Mutating a nanobody against a bacterial VRR-NUC domain

The target was a bacterial protein containing a VRR-NUC domain, a fold found in nucleases. Its site was a largely nonpolar surface formed by a helix near the N-terminus and another at the C-terminus, bordered by charged residues and loops.

Target sequence: MPRNMPPTDGYPSEHLEQVQLVAMVEAAYPREAAMLFAIPNGGDRNVLVAVKLKKEGVRRGVPDMFLALPRGGWHGLFIEMKRRRGGVVSREQKEYIAALNAAGYRACVCRGCDEAFEAIRNYLK

Starting nanobody sequence: QVQLQESGGGLVQAGGSLRLSCAASGNILELLVLGWYRQAPGKEREFVAAIAWSGFSYYADSVKGRFTISRDNAKNTVYLQMNSLKPEDTAVYYCASALRDYWGQGTQVTVSS

Residues are numbered sequentially along each chain, without an antibody numbering scheme. All structures, and every gain, loss or lack of change in binding, were computed rather than measured.

At the start, the nanobody's CDR1 lay against target V19 to M24, CDR2 bridged the two helices, and CDR3 met target A23 and E26. Framework residues Y37 and F47 contacted target A27. Each candidate carried one mutation and was compared with the template, the best design up to that point.

The first candidate, I28L in CDR1, was predicted to leave binding about the same. The isoleucine only grazed target P2, and leucine made no lasting contact, so there was apparently little to lose. The starting design remained the template.

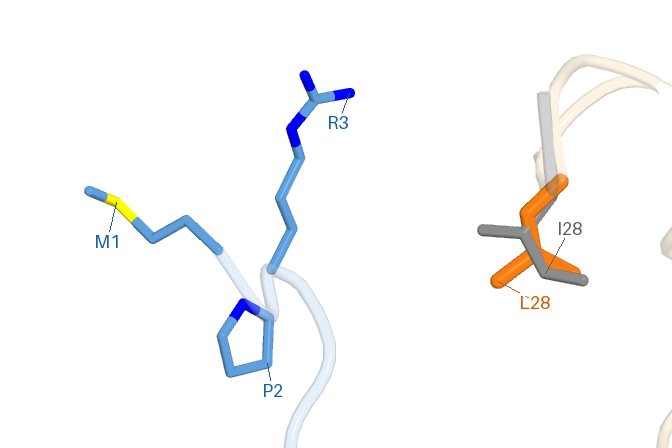
I28L near target M1, P2 and R3, with the old side chain in gray, the new one in orange and target residues in blue. Only one of the repeated predictions is pictured each time, with dashes for its possible hydrogen bonds; the description keeps to bonds found in a majority of the models.

L32R, also in CDR1, was predicted to impair binding severely. Leucine had rested on target V19, whereas the arginine candidate could not be placed reliably on the target. A long, charged side chain probably suited this nonpolar contact poorly.

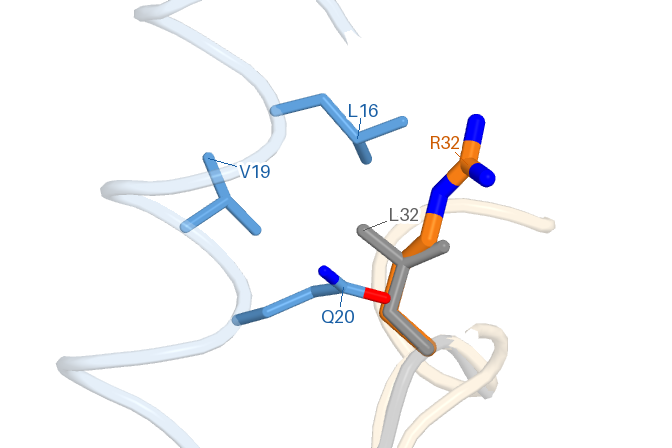
L32R beside target L16, V19 and Q20.

In CDR2, Y58T was predicted to improve binding. Tyrosine had packed against target A28, F117 and R121 and hydrogen-bonded to target Y29. Threonine kept only F117 from that set but added target M24. Its compact side chain may have fitted better between the helices, outweighing the lost hydrogen bond. This candidate became the template.

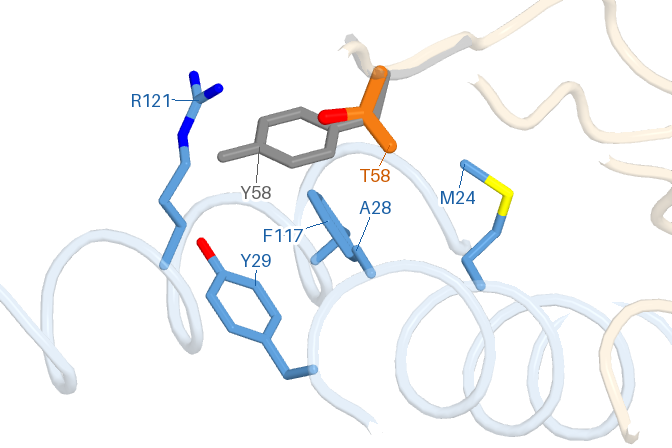
Y58T among target M24, A28, Y29, F117 and R121.

A large loss of binding was predicted for V33Y in CDR1. Valine sat against target Q20, A23 and M24, at the center of the site, and tyrosine yielded no dependable complex. There was probably no room for a ring so close to the helix.

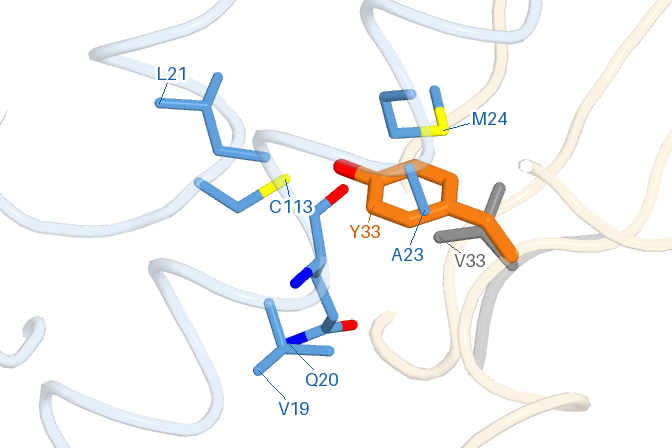
V33Y overlaid on the template's pose, near target Q20, A23 and M24.

R100K in CDR3 had little predicted effect on binding and was not kept. Lysine preserved arginine's hydrogen bond to the backbone of target E26 but lost the salt bridge to its side chain, while nanobody L32 slipped off target V19. The salt bridge thus seemed dispensable.

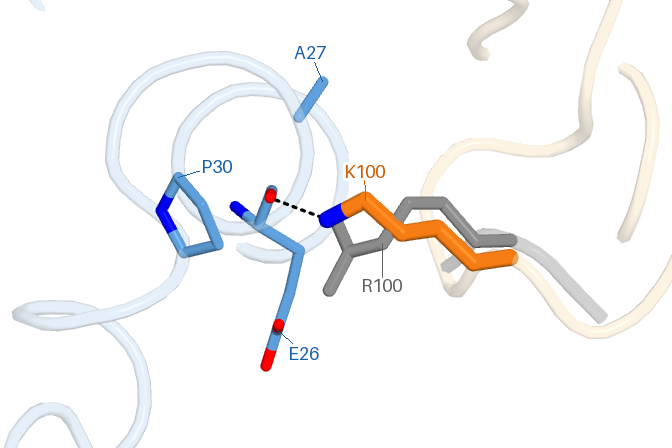
R100K near target E26, A27 and P30.

W53L in CDR2 was predicted to impair binding. In the template, tryptophan packed on target P6 and made a backbone hydrogen bond with target Q20. Leucine merely brushed Q20. Aromatic rings stack well against proline, and the smaller side chain likely could not reach it.

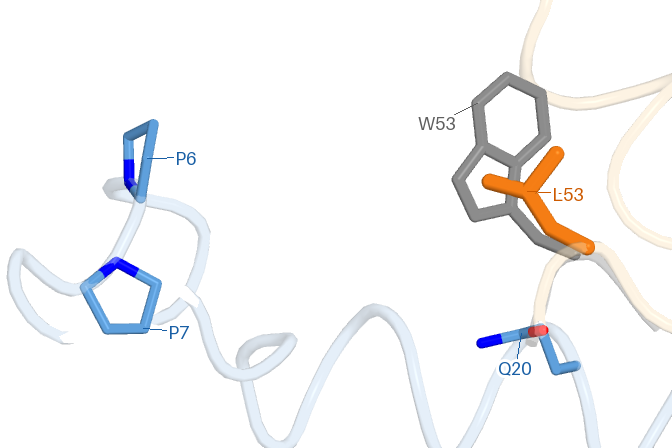
W53L near target P6, P7 and Q20.

With F56N, further along CDR2, predicted binding fell sharply. Phenylalanine had linked the two helices by packing against target M24, D114 and F117. Asparagine gave no reliable binding arrangement, presumably because a small polar amide could not replace the ring on this mostly hydrophobic patch.

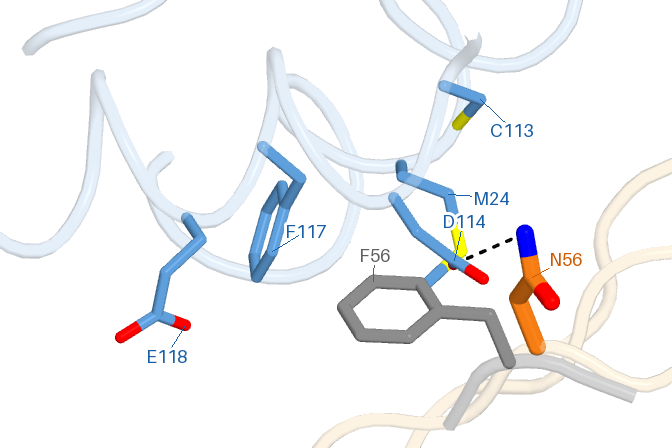
F56N among target M24, C113, D114 and F117.

I28P was predicted to be roughly neutral for binding. Isoleucine had no persistent partner in this template, and proline picked up target M5 in the N-terminal loop. That contact was apparently too modest to matter, and the template stayed as it was.

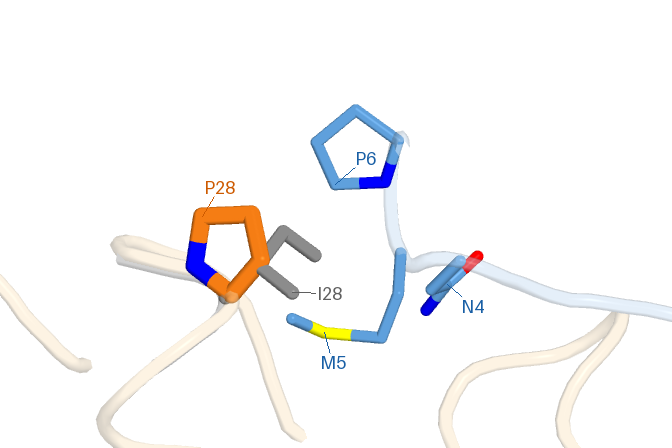
I28P beside target N4, M5 and P6.

The CDR2 mutation S57Y was predicted to weaken binding. Serine and tyrosine both just skimmed target M24. Elsewhere, nanobody S54 gained a hydrogen bond to target Q20 and nanobody F56 reached target C113, so the contacts did not account for the loss.

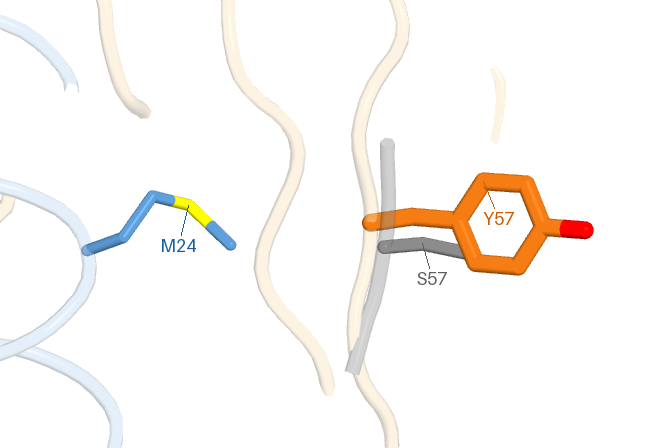
S57Y near target M24.

T58D was predicted to impair binding greatly. Threonine had packed on target M24 and F117, and with aspartate no trustworthy complex emerged. A short side chain was evidently not enough: burying a carboxylate against methionine and phenylalanine would probably cost too much in lost hydration.

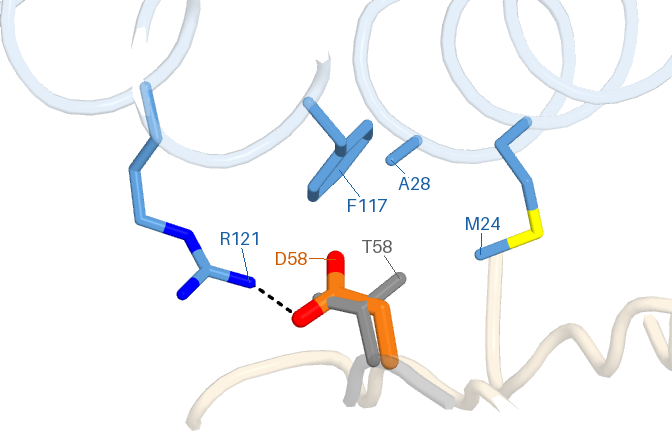
T58D among target M24, A28, F117 and R121.

For V33I, the prediction was a severe loss of binding. Valine's packing on target Q20, A23 and M24 gave way to an uncertain placement of the nanobody. Isoleucine is similarly hydrophobic and only one carbon larger, which suggested a very tight size limit.

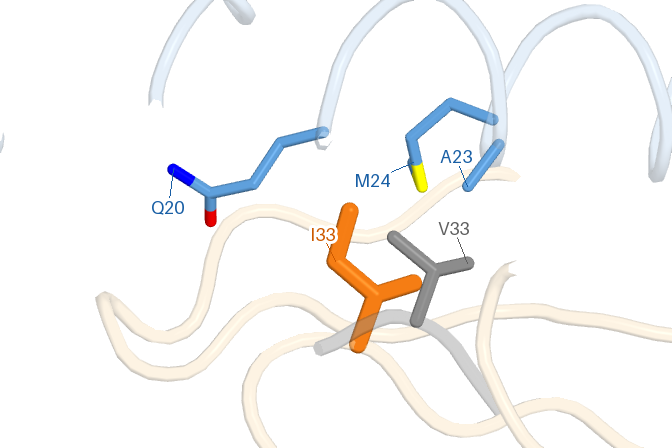
V33I against target Q20, A23 and M24.

F56I was predicted to impair binding. Isoleucine retained phenylalanine's contacts with target D114 and F117 but not M24. Nanobody A50 also lost M24, although nanobody S54 gained a hydrogen bond to D114. A hydrophobic side chain did less harm than asparagine, but spanning both helices seemed to require the ring.

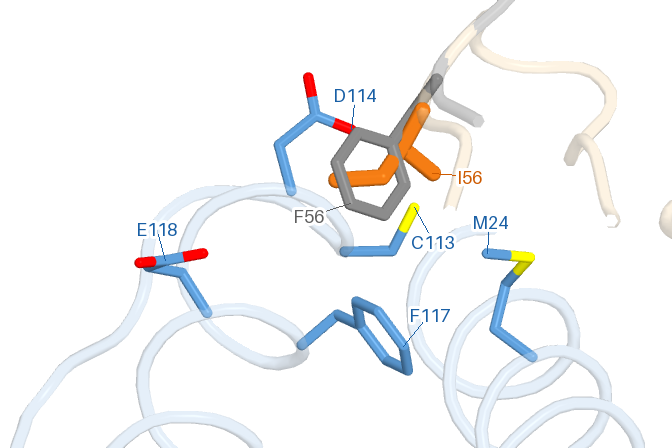
F56I among target M24, C113, D114 and F117.

Binding was predicted to improve with L32I. Leucine had touched target V19 and Q20, and isoleucine touched only Q20, a contact that nanobody V33 lost. However, nanobody Y37 gained a hydrogen bond to the backbone of target A27, S54 gained one to target Q20, and F56 packed on target C113. The new branching may have seated the whole nanobody better, though the last two contacts had also appeared with S57Y without benefit. L32I joined Y58T in the template.

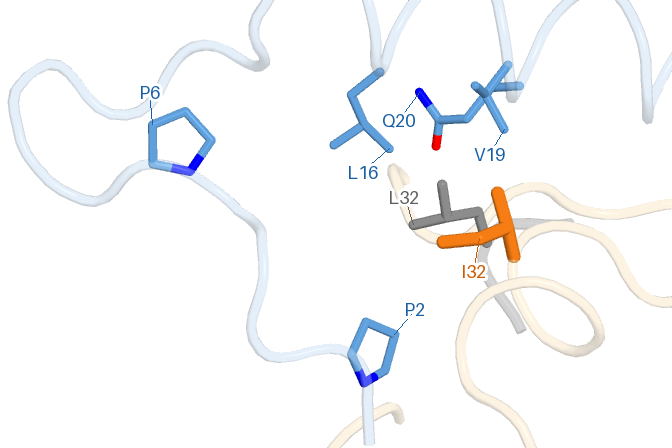
L32I near target L16, V19 and Q20.

S54R in CDR2 was predicted to reduce binding substantially. Serine had hydrogen-bonded to target Q20, including through the backbone. Arginine gave up those bonds, packed on target P12 and R84, and formed salt bridges with target E17 and D114, while nanobody F56 lost target C113. The new ion pairs probably could not offset the lost hydrogen bonds and the nearby positive charge of R84.

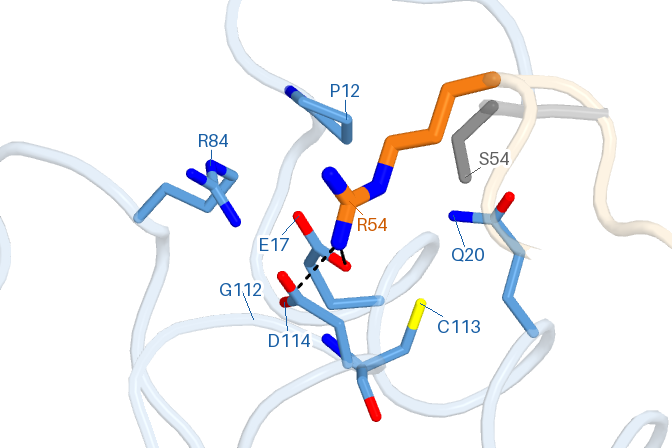
S54R among target P12, E17, Q20, R84 and D114.

A98V in CDR3 left predicted binding essentially unchanged and was not carried forward. Both side chains packed on target A23. Nanobody V33 regained target Q20, but Y37 lost its hydrogen bond to the target A27 backbone, and L99 and R100 lost their packing and backbone hydrogen bond at target E26. The added bulk appeared to shift contacts without net benefit.

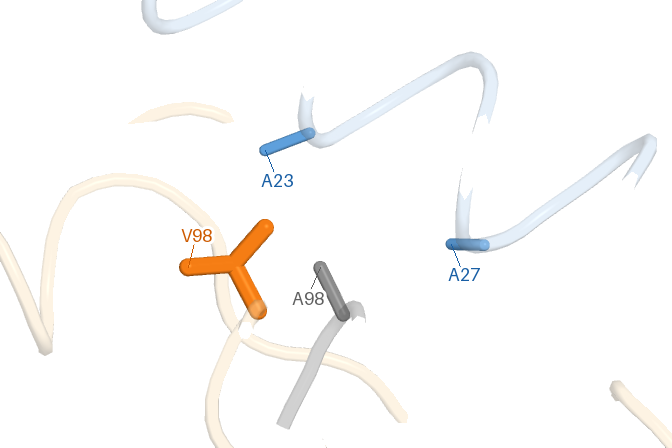
A98V beside target A23 and A27.

I28F was predicted to improve binding. Isoleucine touched only target P2 in this template, whereas phenylalanine packed against target N4, M5, P6 and L16. Nanobody L29 also gained target N4, and nanobody W53 gained target P7. The broad ring seemed to gather the N-terminal loop against the helix, as leucine and proline had not. The mutation entered the template.

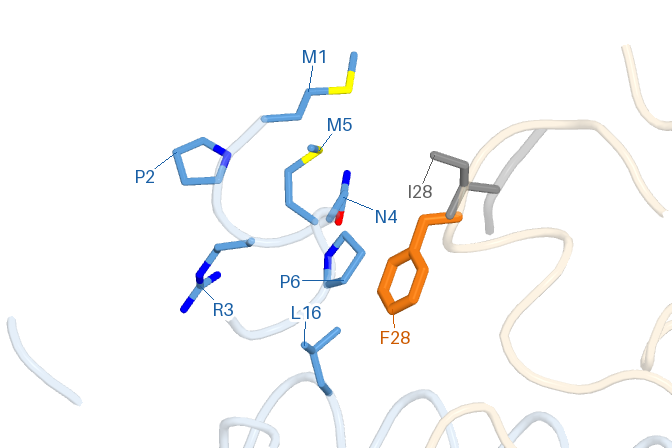
I28F among target P2, N4, M5, P6 and L16.

V33K was predicted to impair binding drastically. Valine had packed on target A23 and M24, and lysine produced no credible complex. As with tyrosine and isoleucine, excess size was the likely problem, here compounded by a charge facing nonpolar residues.

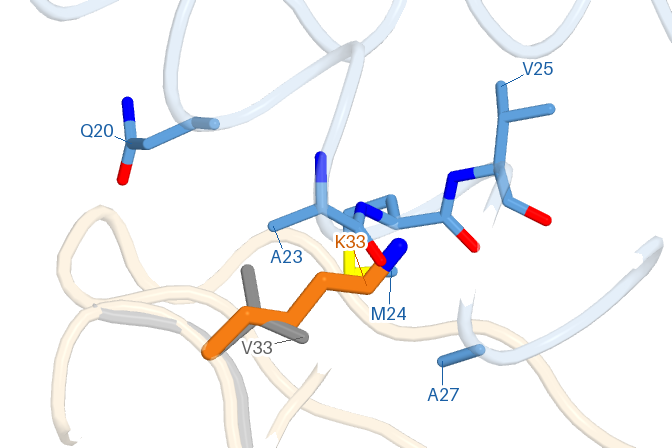
V33K overlaid on the template's pose, near target Q20, A23, M24 and A27.

W53E was predicted to weaken binding. Tryptophan had covered target P6 and P7 and made a backbone hydrogen bond with target Q20, which glutamate scarcely touched. Nanobody F28 also lost target N4, M5 and P6, suggesting that the two aromatic residues held this loop together.

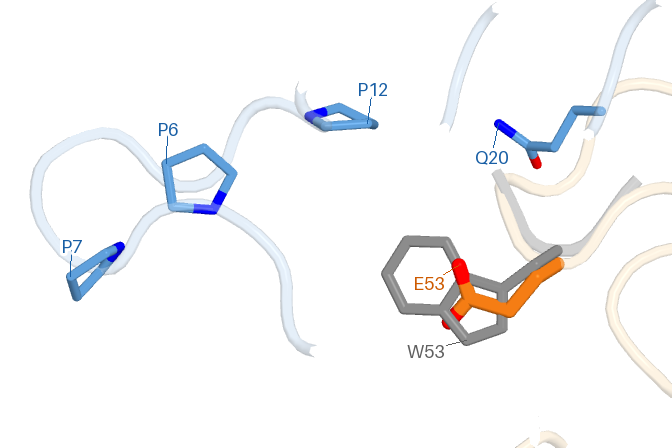
W53E near target P6, P7, P12 and Q20.

The best design was therefore I28F/L32I/Y58T. It was predicted to bind far better than the starting nanobody, with a confidently modelled interface in which I32 touched both target V19 and Q20.

Final nanobody sequence: QVQLQESGGGLVQAGGSLRLSCAASGNFLELIVLGWYRQAPGKEREFVAAIAWSGFSTYADSVKGRFTISRDNAKNTVYLQMNSLKPEDTAVYYCASALRDYWGQGTQVTVSS

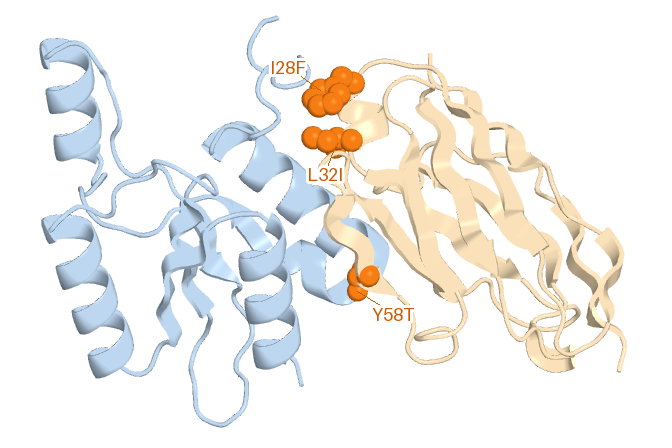
The final complex, with the target in pale blue, the nanobody in pale orange and the mutated side chains as orange spheres.

Against this target, the predictions favored a close, mostly nonpolar fit around Q20, A23, M24 and F117. On the nanobody, that meant valine at 33, isoleucine at 32, phenylalanine at 56 to span the helices, and a compact, uncharged threonine at 58. Serine at 54 supplied hydrogen bonds to target Q20, and the aromatic F28 and W53 engaged the target's N-terminal loop from N4 to P7. The CDR3 edge was more forgiving, accepting valine at 98 or lysine at 100 without gain. The changes to avoid were anything larger than valine at 33, loss of the rings at 53 and 56, tyrosine at 57, and charged side chains at 32, 33, 53, 54 or 58, even where they offered new salt bridges.